Side-chain changes in a minibinder against a Cytophagales heme biosynthesis enzyme

The surface this binder covers is mostly helical, a patch of aromatic and aliphatic side chains bordered by charged and polar ones. It belongs to an enzyme of heme biosynthesis from Cytophagales, and the sequence shown may be a single domain of that protein.

Target sequence: MSNLSRIESLKSYAEQEPENPFNWYALALEYRVQNPEQALFYFNKLLNEFKVYLPTYFHAASLHSEMNLIEKAQNIYEEGISLAKDQKDNHALRELQNAYQNFLIENDLD

The binder has 83 residues and meets this surface mainly through its fourth and fifth helices.

Starting binder: MEELIEKIRSTDDELEALSAVLEILKKNKKKGLSEENKNAILDAAKEKEPLYSPIYAILRNAGSAPGVEKAIKKLERLRALYQ

Computed backbone of the complex, before any changes:
Amino acid sequence: MSNLSRIESLKSYAEQEPENPFNWYALALEYRVQNPEQALFYFNKLLNEFKVYLPTYFHAASLHSEMNLIEKAQNIYEEGISLAKDQKDNHALRELQNAYQNFLIENDLD
Amino acid sequence: MEELIEKIRSTDDELEALSAVLEILKKNKKKGLSEENKNAILDAAKEKEPLYSPIYAILRNAGSAPGVEKAIKKLERLRALYQ
Repeated sequence: MSNLSRIESLKSYAEQEPENPFNWYALALEYRVQNPEQALFYFNKLLNEFKVYLPTYFHAASLHSEMNLIEKAQNIYEEGISLAKDQKDNHALRELQNAYQNFLIENDLD
Repeated sequence: MEELIEKIRSTDDELEALSAVLEILKKNKKKGLSEENKNAILDAAKEKEPLYSPIYAILRNAGSAPGVEKAIKKLERLRALYQ
């Protein structure tokens, strides 16, 4: 069960249903470890074209932070928190708030 | 329900974990997945990266009968990636 085989299948799903953000999101996650620049490309697509797709925000912010894109990471966390409140998703809100607090501490922004 | 939750928590096999989630969704087609049951699945899966994040994304809208039907389709596709 290879990561590359899953990527090929997910690309096909995303081509069949390009308006379904889940496929782009799952594709970004498959790239996350092996090719973070490609994962960043798909997370940025989600942030630009599917702004209300809440699952994007945690991973997009985390990856930007790992790549030392600190100002963008902070903005993405703040947008994700606001969106989680708007969508009343308390599970995502707790995860985003915890990650954001750790991010602030790690970067001396608290 | 508790047997399936424990299977999710205890297995090291992605396919077995995803199959257990799918079985839970299929048992909840009439009313959708309750918040309690959604949280139980997520708690059981929380240490199963890379599966946790896609499972959350699928389940977040599974609280109604139509939502569960869409979640089942997404989960079947996700599971197929691990066959």

All structures and outcomes here are computed rather than measured, so real binding may differ. Each mutant is built on and compared with the template, meaning the best design so far. Changes are always in the binder.

1. L81, on binder helix 5, rests against target R6 and L10. Is L81→K good or bad for binding? Prediction: Very bad. The binder is modelled in a different pose, with K81 hydrogen bonding to target N98 and N102 and touching Q101. A charged tip probably suits the leucine's original site poorly, between a hydrophobic side chain and a positive one.

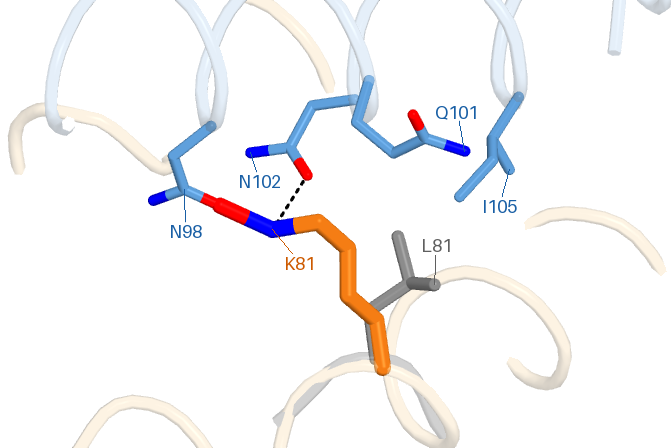
L81→K near target N98, Q101, N102 and I105, with the old side chain gray, the new one orange and target residues blue. The close-ups each come from a single predicted structure, whose polar contacts are dashed; the description keeps to bonds found in a majority of the models.

2. Binder S53, on helix 4, touches and hydrogen bonds to target H59, while binder Y82, on helix 5, leans on target R6. Would S53→Q/Y82→R hurt the binder's grip? Prediction: Yes, it would weaken binding greatly. No reliable bound arrangement emerges. Glutamine may be too long for the serine's place, and arginine may repel target R6, but the two effects cannot be separated.

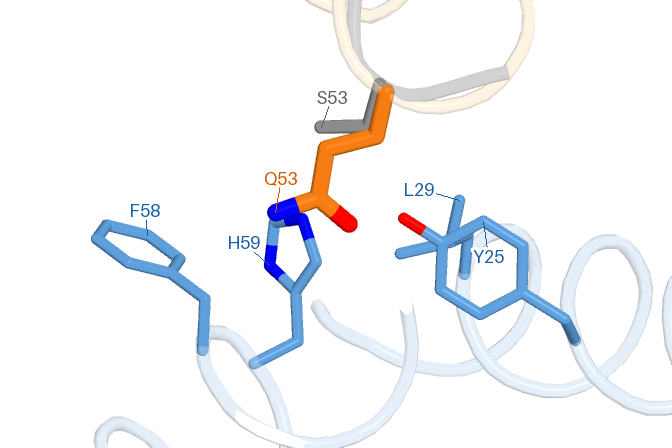
S53→Q, shown with target Y25, L29, F58 and H59.

3. Binder A57, on helix 4, nestles among target F22, Y25 and P55. Would A57→E be a step backward? Prediction: Yes, binding worsens sharply. The binder can no longer be placed with confidence. The likely difficulty is that glutamate brings both bulk and charge into a snug, largely nonpolar hollow.

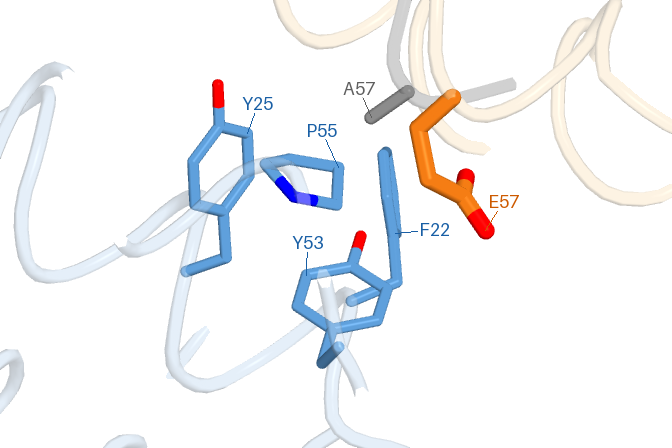
A57→E among target F22, Y25, Y53 and P55.

4. Binder L78, on helix 5, makes no consistent contact with the target. Does L78→Y make the association less stable? Prediction: No, it becomes more stable. Y78 reaches target F22, and binder L81 gains a contact with target Y13. The longer aromatic side chain appears to span a gap that leucine leaves open. This mutant becomes the template.

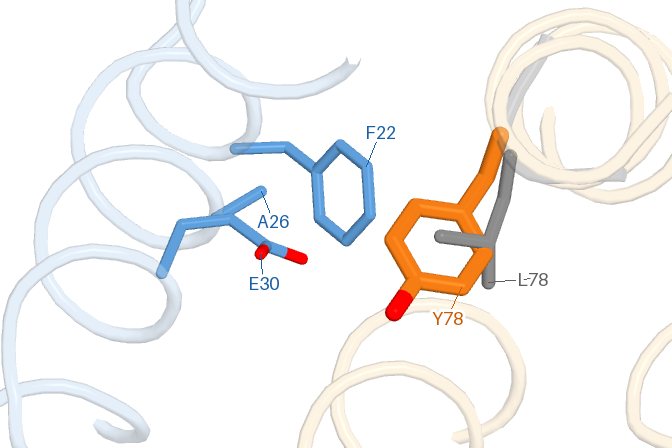
L78→Y beside target F22, A26 and E30.

5. Binder Y82 lies against target R6. Good or bad for binding: Y82→D? Prediction: Bad, by a wide margin. D82 forms a salt bridge with target R6, but binder S53 and P54 lose their packing against target H59 and F22 respectively. The template's hydrogen bond from binder R77 to target Q16 also goes. An ion pair seems a poor substitute for a broad ring that may help seat the whole binder.

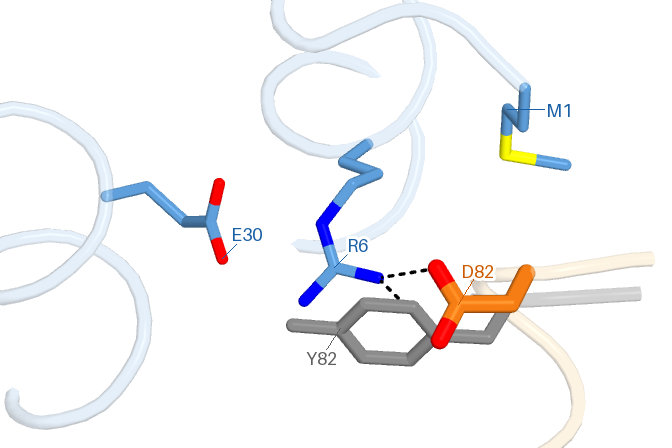
Y82→D with target M1, R6 and E30.

6. Binder Y56, on helix 4, contacts target P55, D89 and H91 and hydrogen bonds to that aspartate, while binder Y82 covers target R6. Would Y56→H/Y82→N loosen the binder's hold? Prediction: Yes, it would weaken binding severely. The modelled complex has no dependable pose. Both replacements are smaller than tyrosine and plausibly give up packing, though the share owed to each is unknown.

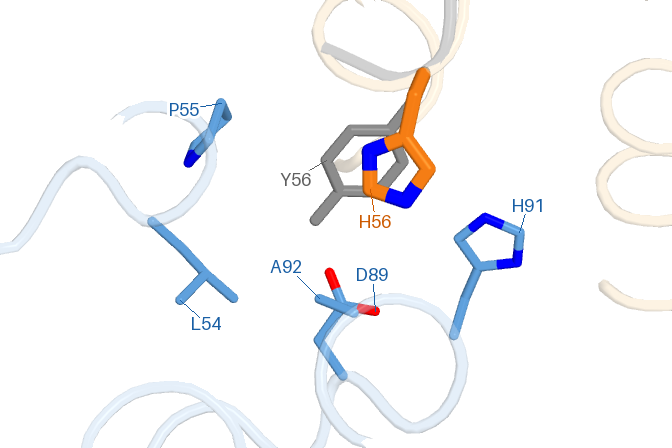
Y56→H, shown with target L54, P55, D89, H91 and A92.

7. The methyl group of binder A57 fits against target F22, Y25 and P55. Would A57→L set this binder back? Prediction: Yes, binding becomes far worse. No convincing docked position remains. Since leucine is nonpolar and still fares badly, size alone is probably enough to disrupt this close approach.

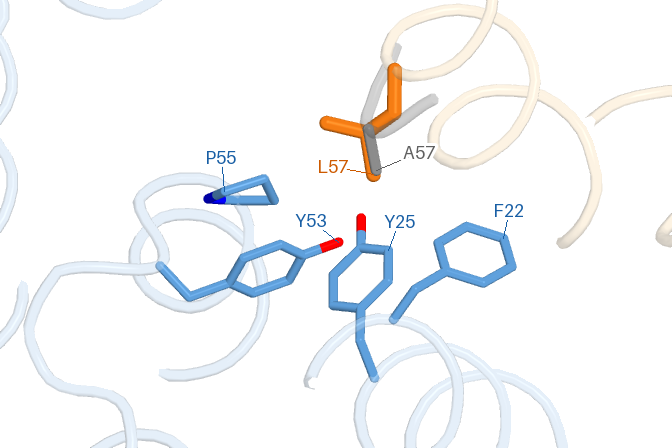
A57→L beside target F22, Y25, Y53 and P55.

8. Binder R77, on helix 5, lies along target Y13, hydrogen bonds to target Q16 and forms a salt bridge with target E17. Does R77→K destabilize the association? Prediction: No, stability is about the same. Lysine keeps the packing and the salt bridge, which suggests that the lost hydrogen bond matters little by itself. The template retains arginine.

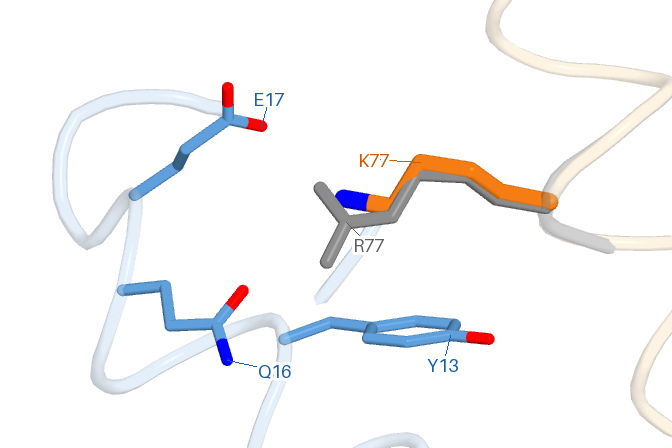
R77→K next to target Y13, Q16 and E17.

9. Binder S53 sits against target H59 and shares a hydrogen bond with it. Is S53→L good or bad for binding? Prediction: Very bad. Leucine touches target L29 and H59 but cannot make the hydrogen bond. Added hydrophobic contact apparently does not make up for losing a small polar partner for the histidine.

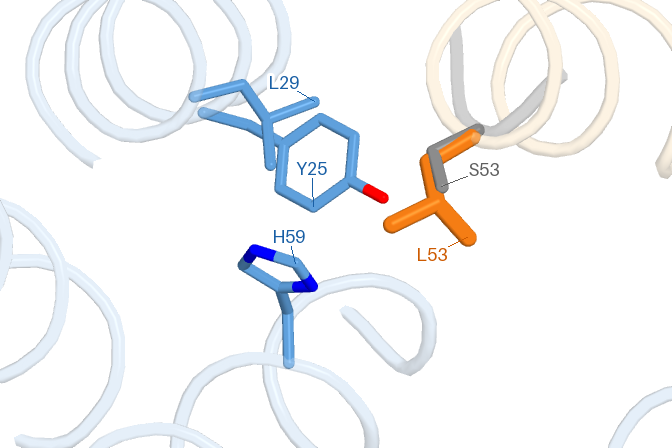
S53→L with target Y25, L29 and H59.

10. Binder A57 is surrounded by the rings of target F22, Y25 and P55. Would A57→K hurt the binder's grip? Prediction: Yes, it would weaken binding drastically. The binder's placement becomes uncertain. Acidic, nonpolar and basic replacements all do badly here, so lack of room is the simplest common explanation.

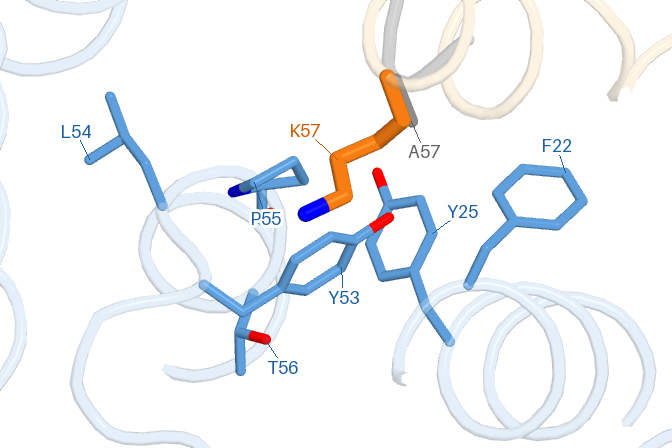
A57→K amid target F22, Y25, Y53, L54, P55 and T56.

11. Binder Y56 engages target P55, D89 and H91, and binder R77 engages target Y13, Q16 and E17. Would Y56→H/R77→T be a step backward? Prediction: Yes, binding worsens. The histidine keeps only target H91 and the threonine only target Y13, while binder Y52 loses its hydrogen bond to target H91. The shorter side chains probably cannot reach their former polar partners, although neither change is tested alone.

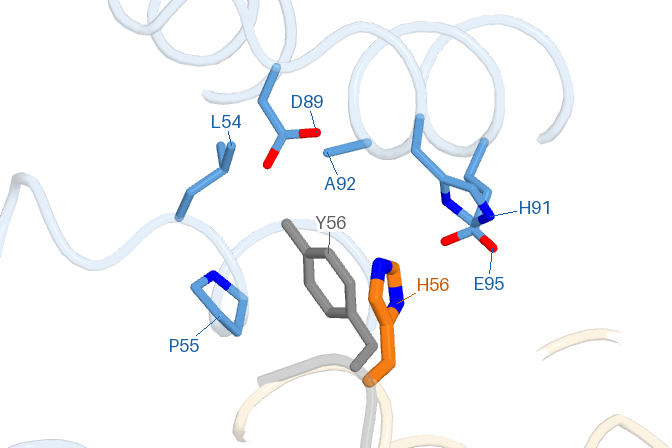
Y56→H near target P55, D89, H91 and E95.

12. Binder Y56 hydrogen bonds to target D89 beside P55 and H91, and binder R77 spans target Y13, Q16 and E17. Does Y56→A/R77→P make the association less stable? Prediction: Yes, much less stable. The model offers no trustworthy complex. Alanine removes the ring and its hydroxyl, and proline may distort helix 5, so either change or both could be responsible.

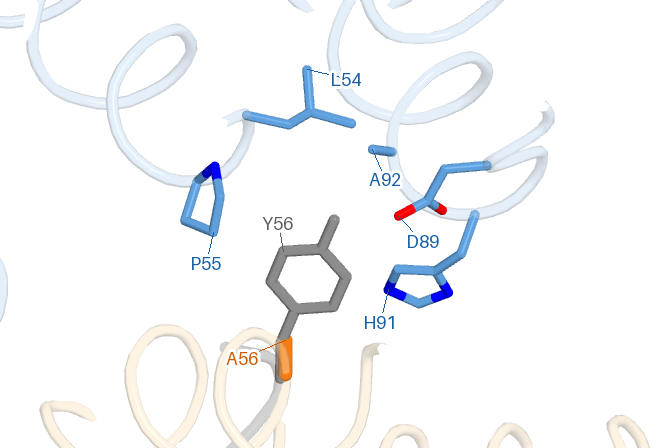
Y56→A, shown with target L54, P55, D89, H91 and A92.

13. Binder R60, on helix 4, stretches across target L54 and P55, hydrogen bonds to target Q87 and pairs with the charge of target D89. Good or bad for binding: R60→S? Prediction: Bad, and the loss is large. Serine has no lasting contact with the target, and binder Y56 stops packing against target D89. A long side chain here probably both reaches the surface and supports the neighbouring tyrosine.

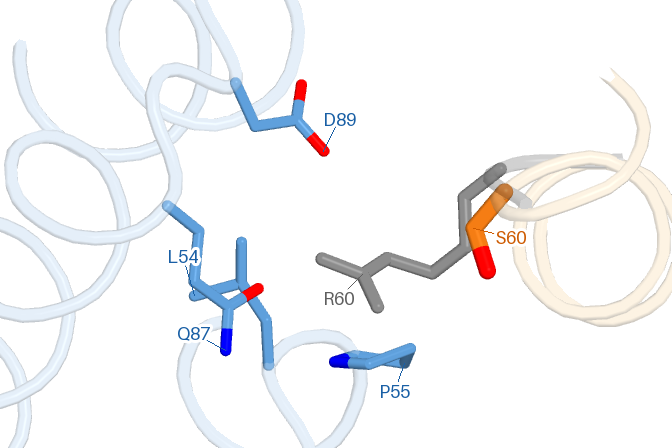
R60→S facing target L54, P55, Q87 and D89.

14. On helix 4, binder Y52 hydrogen bonds to target H91 and E95 and rests on the latter, while binder P54 touches target F22 and L29. Would Y52→N/P54→I hurt the binder's grip? Prediction: No, it would improve it. N52 makes no regular contact, but I54 adds target A26 to the proline's partners. Binder K74 now meets target F22, and binder Y78 meets target A26. Fuller hydrophobic packing is a plausible cause, though the credit belongs to the pair. Both changes enter the template.

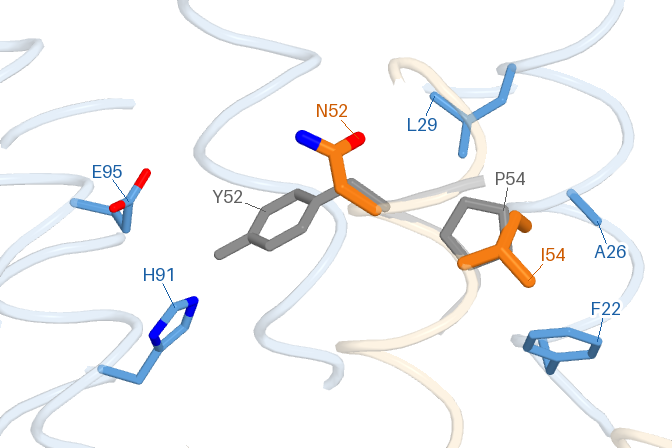
Y52→N/P54→I with target F22, A26, L29, H91 and E95.

15. Binder Q83, in the loop at the chain's end, only grazes target M1. Would Q83→L be a step backward? Prediction: No, more like standing still. Leucine brushes the same methionine just as lightly, so the position is probably too peripheral for hydrophobicity to help. The template keeps glutamine.

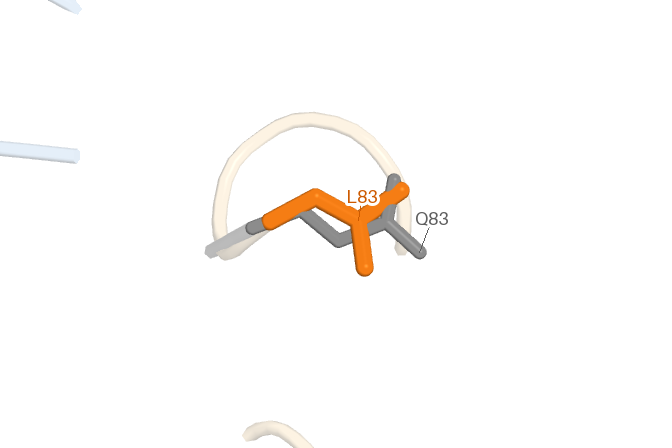
Q83→L, with no target residue near enough to be drawn.

16. Binder R60 contacts target L54, P55, Q87 and D89, and binder R77 contacts target Y13, Q16 and E17. Does R60→Q/R77→Q make the complex less stable? Prediction: No, stability is about the same. Q60 keeps only target P55 and Q77 only target Y13, and binder Y78 loses target A26. However, binder K74 gains a salt bridge with target E17 and a hydrogen bond to target N23, which may compensate. Glutamine at 60 also reaches the surface where serine did not, albeit in a different template. Neither change is carried forward.

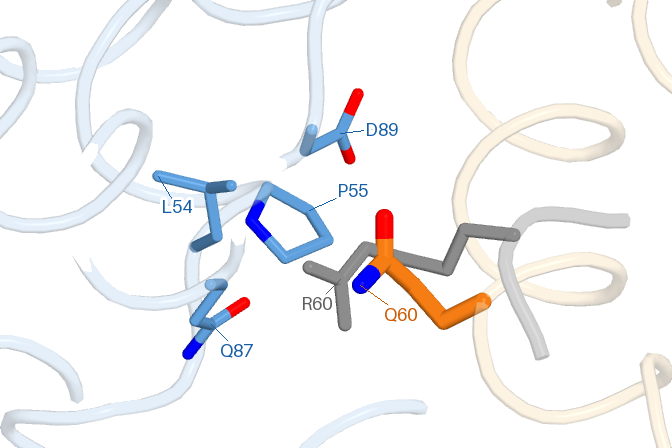
R60→Q beside target L54, P55, Q87 and D89.

17. Binder I58, on helix 4, and binder K74, on helix 5, both touch target F22. Is I58→L/K74→M good or bad for binding? Prediction: Neither good nor bad. Both new side chains still meet that ring, presumably offering much the same nonpolar surface as isoleucine and the stem of lysine. The template is unchanged.

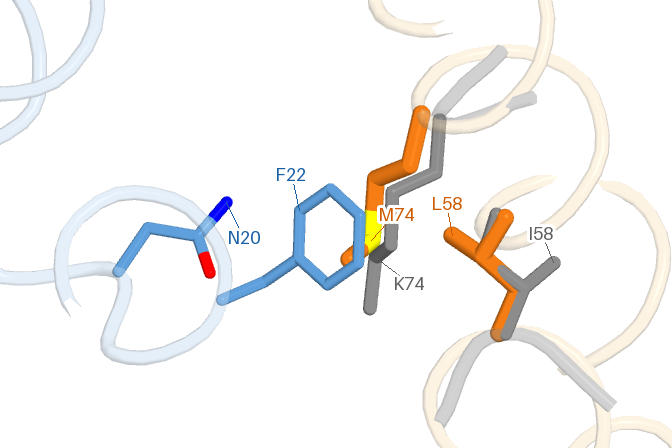
I58→L/K74→M near target N20 and F22.

18. Binder R60 lies over target L54 and P55 with polar links to Q87 and D89, while binder L81 sits against target R6, L10 and Y13. Would R60→F/L81→Q weaken the binder's hold? Prediction: Yes, greatly. F60 contacts target Y53, L54 and P55 without the polar links, and Q81 touches only target R6 and S9. Binder R77 loses its hydrogen bond to target Q16, and binder Y78 loses target A26. The result with lysine at 81 makes lost hydrophobic packing a reasonable suspect, but the phenylalanine may also contribute.

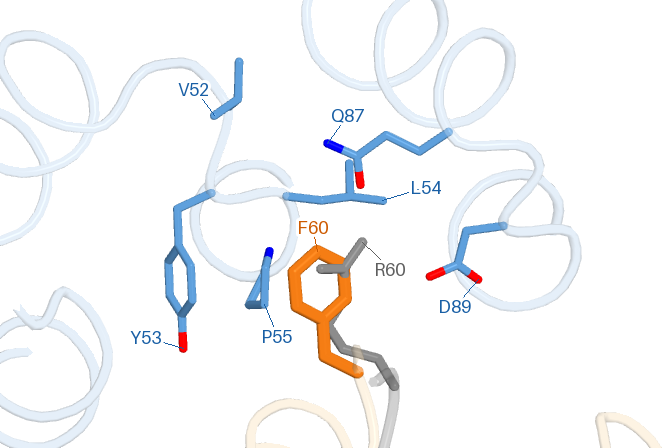
R60→F with target Y53, L54, P55, Q87 and D89.

The best design overall is mutant 14, which carries Y52→N/P54→I/L78→Y and is predicted to bind far better than the starting binder, with a confidently modelled interface.

Final binder: MEELIEKIRSTDDELEALSAVLEILKKNKKKGLSEENKNAILDAAKEKEPLNSIIYAILRNAGSAPGVEKAIKKLERYRALYQ

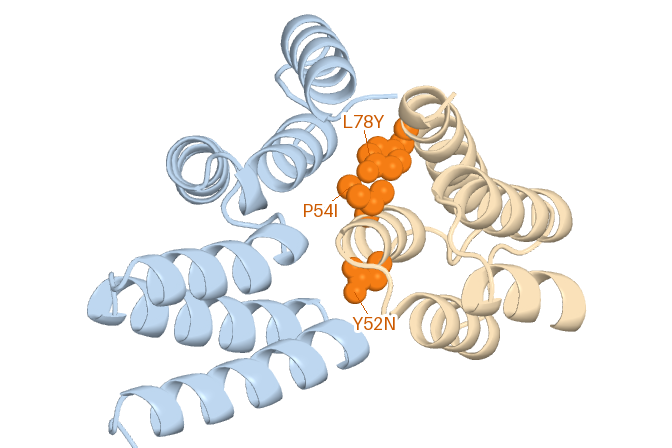
The whole final complex, with the target pale blue, the binder pale orange and the side chains that differ from the start as orange spheres.

The predictions favor a binder that surrounds target F22 and its neighbours A26 and L29 with nonpolar surface. Tyrosine at binder position 78 helps on its own, and isoleucine at 54 is favored together with asparagine at 52. Binder positions 58 and 74 accept similarly sized replacements that preserve the packing. Where helix 4 approaches closely, small residues are preferred: alanine at binder position 57, and serine at 53 to hydrogen bond with target H59.

Around this core, the predictions favor binder L81 against target L10 and Y13, and binder Y82 against target R6. They also favor binder Y56 by target D89 and H91, though that evidence comes only from paired changes. Binder position 60 appears to need a side chain long enough to reach target P55, such as arginine or glutamine. Binder position 77 tolerates lysine, or glutamine when paired with glutamine at 60, so the salt bridges at these sites look replaceable.

In the binder, the changes predicted to be worth avoiding are added bulk at 57, leucine at 53, a side chain as short as serine at 60, a positive charge at 81 and an aspartate in place of the ring at 82.